User: A tryptophan near the end of the target's chain stands out at this site, which also holds tyrosines and acidic loop residues. The target is a putative gamma-glutamylcyclotransferase from Methylohalomonas lacus.

Target: MSRYGVFVYGTLLDADLRCEVCGRSVPAAPARLPDYRRYRLRNLPYPGIVAEPGAEVVGQLLDVDARTLAALDRYEDSCYERRLLEVDSEAGRQRAYVYVIPQARRHLIDPRDWDLDRWRRWARRRG

Starting minibinder: MKMSPFRKDIMFRMFRKELKREGSITVTYTDPETGEEVTQTFSADDKNLFASFDKYFHAQMKKLEQEAQ

Modelled complex:
Amino acid sequence: MSRYGVFVYGTLLDADLRCEVCGRSVPAAPARLPDYRRYRLRNLPYPGIVAEPGAEVVGQLLDVDARTLAALDRYEDSCYERRLLEVDSEAGRQRAYVYVIPQARRHLIDPRDWDLDRWRRWARRRG
Amino acid sequence: MKMSPFRKDIMFRMFRKELKREGSITVTYTDPETGEEVTQTFSADDKNLFASFDKYFHAQMKKLEQEAQ
């Protein structure tokens, strides 16, 4: 059974949402992606990351099977491009899938910081 | 039946995918606060899409709760 690394940095940092999307609890560990920076996306509640030399994205590295990777692909907006990139974790440097905003879509970037708790407040609001 | 707080995020993402495929989507729903019928057209490029989606989402959740009773 094939296992894949997936680096997450946005809404999937929320363990409860991640469990709902994946259909089960998945192993996760702190990780960092060099040379990318996280921003808000214009008119959207979830963020994007773009290549930016010298920057760094703090997130988590997930360990998933093929079925879970397919579920993540269905969950993530089509504005992302899934790439295989090197991430740093306590276990060292390894390859992981990452959903990024490609250069052709940089116009989607709102150059303000994205905040998980701001998204949580929107997602939980009833009215 | 409890409504998951994550259902809004998931439904918004699914709605947005359909919206991008169709260009625009027109819906009619009952305003959950006033009880009046609303006809609304969404576009993928709407300036406040995720905010305007809230009313539609809550109308759908209210409808689902009523059908489950």

How do they fit together?

Reply: All structures and effects on binding here are computed, and none has been tested by experiment. The binder's first helix runs along the target's Tyr46, Tyr75, Glu76 and Asp77. Its second helix meets that tryptophan, Trp122, and the target's nearby Arg125 and Arg126.

User: What does R13E/K47R do?

Reply: It comes out far behind in the prediction, with no reliable bound arrangement. The binder's Arg13 hydrogen-bonds to the target's Thr11 and Tyr75, rests against Tyr46 and forms a salt bridge with Glu76, whereas its Lys47 only grazes the target. Putting a negative charge beside Glu76 is the likelier cause, though the edits come together.

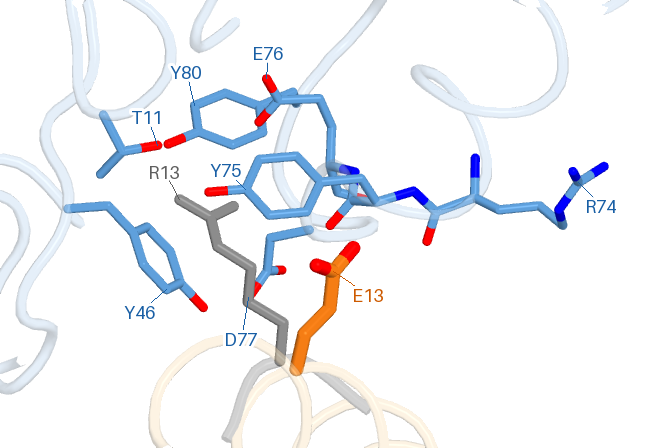
R13E on the earlier pose near the target's Thr11, Tyr46, Tyr75 and Glu76, with the old side chain gray, the new one orange and target residues blue. In every panel, a dashed line is a polar contact in that particular model; the text goes by what most predictions agree on, which may be fewer bonds.

User: And K8H/H58D?

Reply: Computed binding goes up, and this becomes the best design so far. His8 gives up lysine's hydrogen bonds to the target backbone, but stays against the target's Trp122 and adds contact with Arg126. Asp58 trades histidine's backbone hydrogen bonds for a salt bridge with that arginine. Less positive charge may suit this arginine-rich patch, but neither edit can be credited alone.

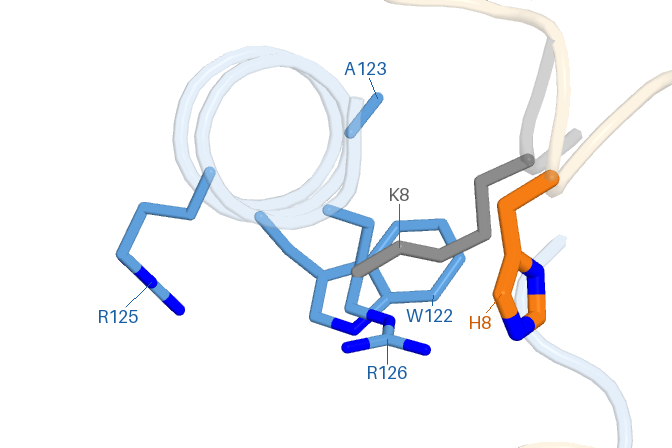
K8H beside the target's Trp122, Arg125 and Arg126.

User: What happens when I10L/D54S is added?

Reply: The prediction is about level, so the pair is not kept. The binder's Ile10 touches the target's Leu17, Glu20 and Tyr75, while leucine retains only Tyr75. Ser54 replaces aspartate's salt bridge to the target's Arg126 with a hydrogen bond to Trp122. Both edits may be harmless, or they may offset each other.

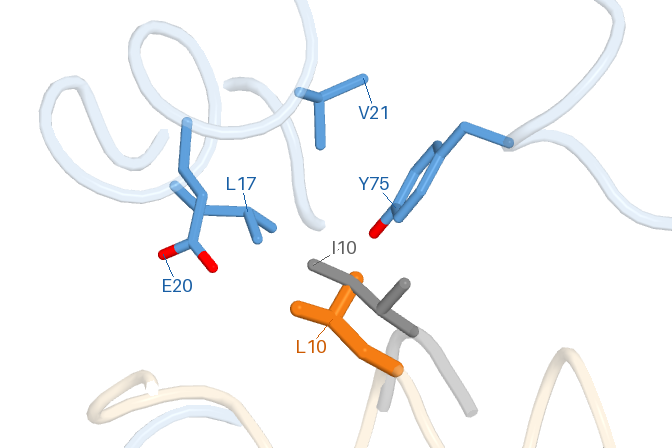
I10L among the target's Leu17, Glu20, Val21 and Tyr75.

User: How about I10K/R13H?

Reply: It is predicted to destabilize the complex severely, leaving no dependable pose. Lysine brings a charge to the largely nonpolar spot held by the binder's Ile10. Histidine is shorter than arginine and mostly neutral, so it probably cannot replace the salt bridge to the target's Glu76. Either could be responsible.

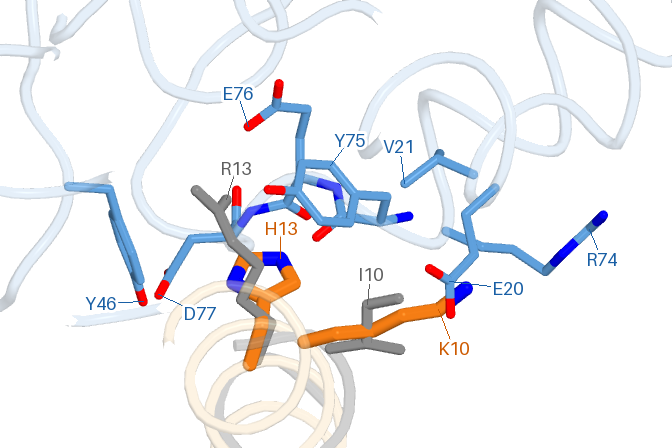
I10K/R13H on the earlier pose, near the target's Glu20, Val21, Tyr75 and Glu76.

User: What comes of K17I/K20R?

Reply: Computed binding falls steeply, and the binder's placement becomes uncertain. Its Lys17 donates hydrogen bonds to the backbone of the target's Asp73, Arg74 and Glu76, where a helix ends. Isoleucine's side chain cannot do that. The binder's Lys20 only brushes the target, so suspicion falls mainly on K17I.

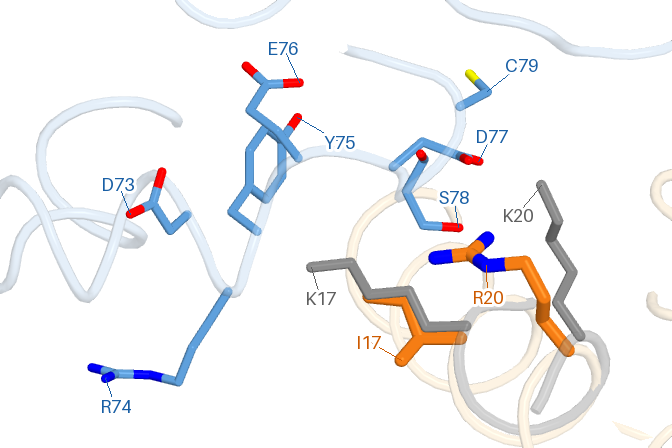
K17I/K20R on the earlier pose, along the target's stretch from Asp73 to Cys79.

User: And the phenylalanine pair, P5F/R13F?

Reply: This variant lands far behind in the prediction, without a trustworthy pose. The binder's Pro5 makes little contact. A phenylalanine at position 13 might lie against the target's tyrosines, but it has neither arginine's charge nor its hydrogen-bond donors, which plausibly explains the loss.

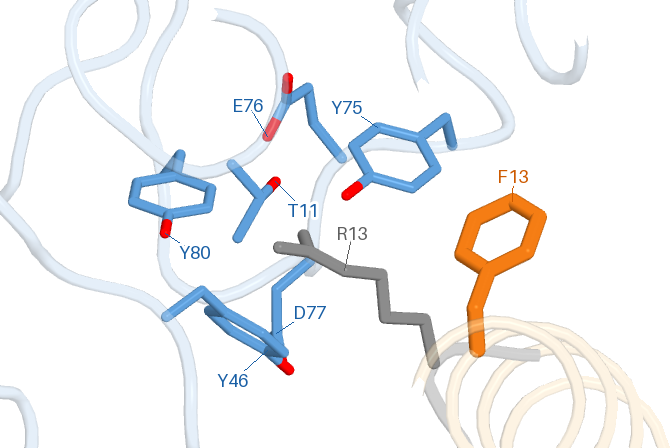
R13F near the target's Thr11, Tyr46, Tyr75 and Glu76.

User: What about K17R alone?

Reply: Computed binding goes down. Arginine keeps the backbone hydrogen bond to the target's Arg74 and leans on that residue, but loses those to Asp73 and Glu76. A new salt bridge from the binder's Lys20 to the target's Asp77 does not make up for it. Lysine's compact tip seems to fit these backbone oxygens better.

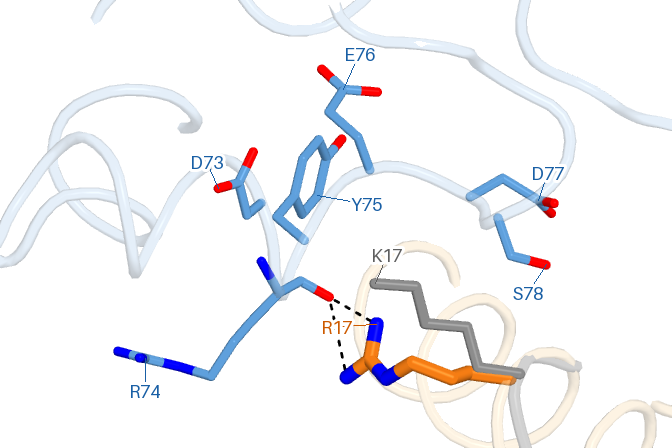
K17R beside the target's Asp73, Arg74 and Glu76.

User: How does F6L fare?

Reply: It comes out behind in the prediction. The binder's Phe6, in the loop before the first helix, nestles among the target's Asp14, Asp16, Leu17, Trp119 and Ala123. Leucine loses Asp14 and Ala123 while picking up Arg124, and the binder's Asp9 and Ile10 no longer press on the target's Tyr75. The broad ring probably fills this space better.

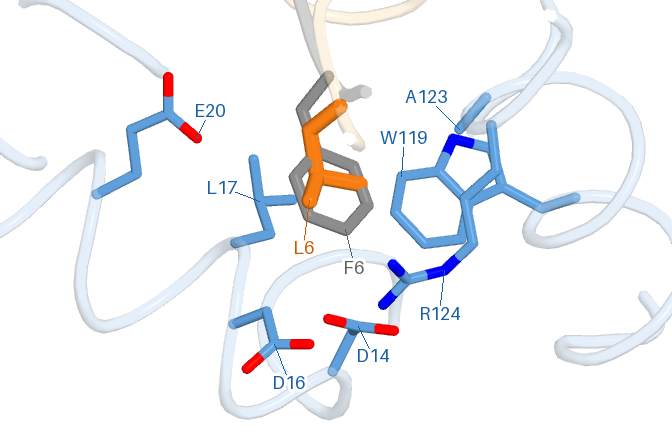
F6L among the target's Asp14, Asp16, Leu17, Trp119 and Ala123.

User: What does the next step, D54E, do?

Reply: It is predicted to destabilize the complex. The longer side chain moves its salt bridge from the target's Arg126 to Arg125 and hydrogen-bonds to Trp122, while the binder's His8 loses touch with Arg126. Similar shifts accompany the level I10L/D54S result, so the contacts do not clearly explain the drop.

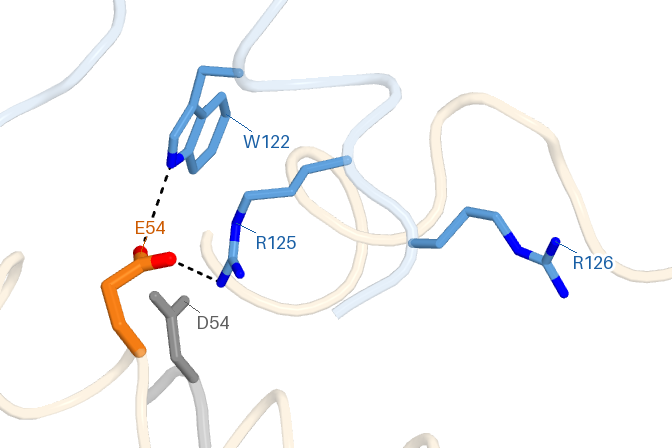
D54E beside the target's Trp122, Arg125 and Arg126.

User: And P5E/K20L?

Reply: Computed binding is essentially unchanged, and the pair is left out. The binder's Glu5 gains a salt bridge with the target's Arg124 but sits near the like charge of Asp16, so the effects may cancel. Leu20, like the lysine it replaces, only skims the target's Asp77 and Ser78.

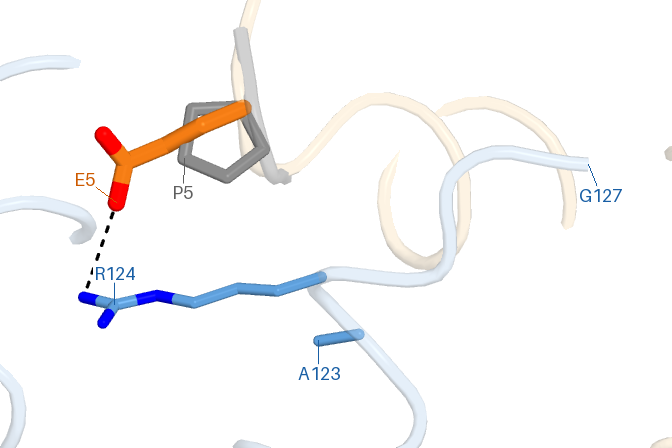
P5E near the target's Ala123, Arg124 and Gly127.

User: What about R13A by itself?

Reply: The predicted destabilization is large, and no convincing pose remains. Alanine adds neither bulk nor charge, but removes the side chain that reaches the target's Thr11, Tyr46, Tyr75 and Glu76. This isolates the binder's Arg13: losing it could suffice to explain the earlier pairs that replace it.

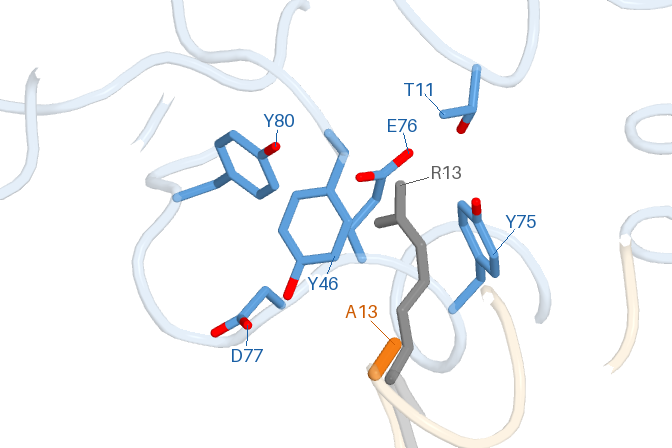
R13A on the earlier pose, facing the target's Thr11, Tyr46, Tyr75 and Glu76.

User: How does R16E turn out?

Reply: Computed binding drops, and the binder adopts a different pose. Its Arg16 lies against the target's Leu44 and forms a salt bridge with Asp77, whereas glutamate keeps no lasting contact. Repulsion from that acidic loop is a reasonable explanation.

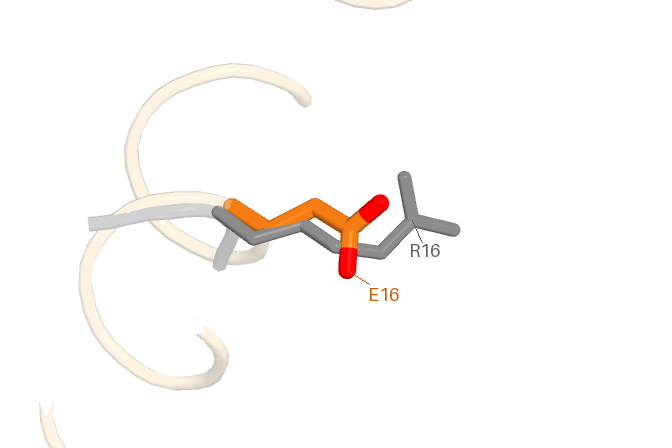
R16E with the old binder laid onto the new pose, and no target residue close enough to draw.

User: What is the result for D54T?

Reply: It comes out ahead in the prediction and joins K8H/H58D in the best design so far. Threonine gives up the salt bridge to the target's Arg126, which the binder's Asp58 still engages, and settles against Trp122. The binder's Phe12 also regains the target's Pro45, and its Lys20 pairs with Asp77. Threonine's methyl group may suit the tryptophan ring better than an acid does.

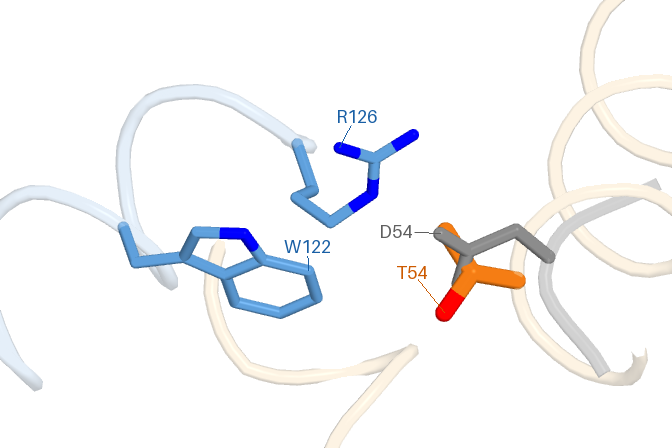
D54T beside the target's Trp122 and Arg126.

User: Building on that, what does D9F do?

Reply: Computed binding goes down sharply. The binder's Asp9 hydrogen-bonds to the target's Tyr75 and touches Trp119. Phenylalanine keeps Trp119 and reaches Thr11, Leu17, Pro45 and Tyr46, but the hydrogen bond disappears, as does the contact between the binder's Ile10 and that same Tyr75. Extra nonpolar contact apparently cannot replace a well-placed polar group.

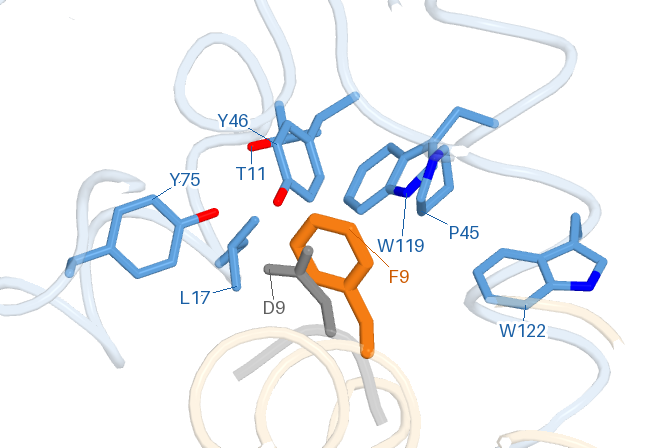
D9F among the target's Leu17, Pro45, Tyr46, Tyr75 and Trp119.

User: And E65R?

Reply: This edit falls behind in the prediction. Position 65, on the binder's second helix, has no persistent target contact with either residue. The binder's Thr54 does slip off the target's Trp122, but the contacts do not show why.

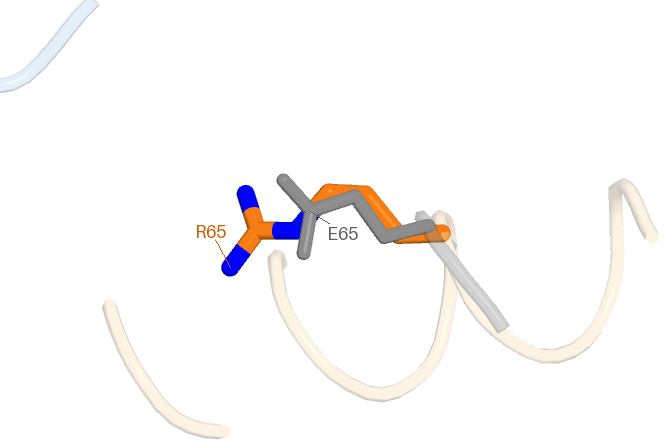
E65R, with no target residue close enough to draw.

User: What about H8F/K17N?

Reply: The pair is predicted to destabilize the complex greatly. The binder's Phe8 touches the target's Trp122 and Arg126 just as histidine does, though Thr54 loses its contact with that tryptophan. Asn17 keeps the hydrogen bond to the target's Glu76 backbone and adds Ser78, but loses Asp73 and Arg74. That echoes K17R and points toward position 17, without separating the two edits.

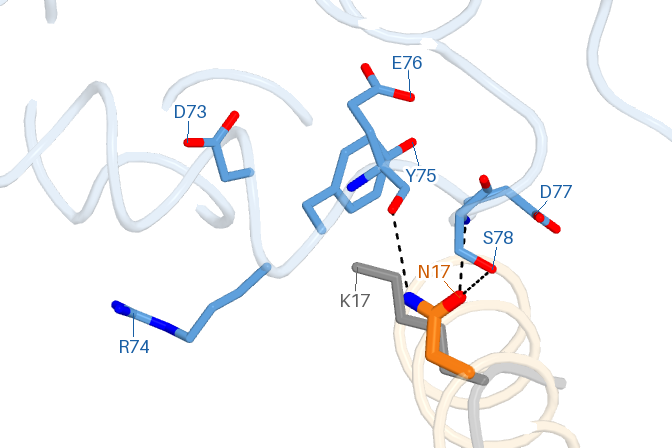
K17N near the target's Asp73, Arg74, Glu76 and Ser78.

User: Which design is best overall?

Reply: The one carrying K8H/D54T/H58D, which comes out far ahead of the start in the prediction and has a confidently modeled interface.

Final design: MKMSPFRHDIMFRMFRKELKREGSITVTYTDPETGEEVTQTFSADDKNLFASFTKYFDAQMKKLEQEAQ

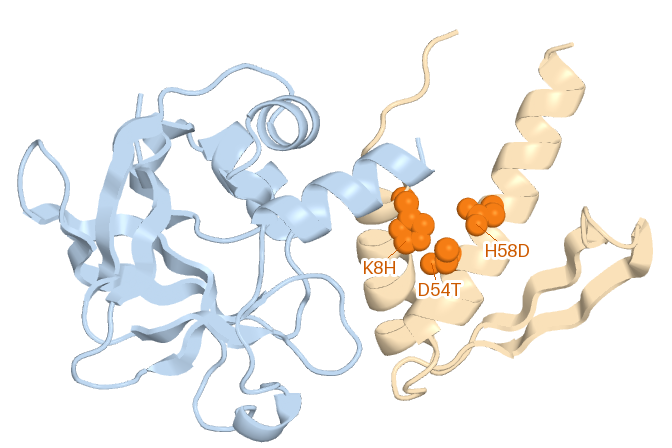
The final complex, with the target pale blue, the binder pale orange and the side chains that differ from the start as orange spheres.

User: So what does this target want from a binder?

Reply: The predictions favor positive side chains facing the target's Glu76 and Asp77 loop. Above all, that means the binder's Arg13, supported by Arg16 and by Lys17, whose tip meets the target backbone. They also favor an aromatic ring at binder position 6, against the target's Leu17 and Trp119, and a small hydrogen-bonding residue, Asp9, at the target's Tyr75. The binder's Ile10, Phe12 and Phe50 supply nonpolar contact, though none is edited alone.

Around the target's Trp122 and Arg126, the favored combination is the binder's His8, Thr54 and Asp58: modest side chains against the ring and an acid for the arginine. The predictions argue against replacing the binder's Arg13 or Lys17, reversing the charge at 16 or 65, shrinking Phe6, putting a bulky ring at 9 or placing glutamate at 54.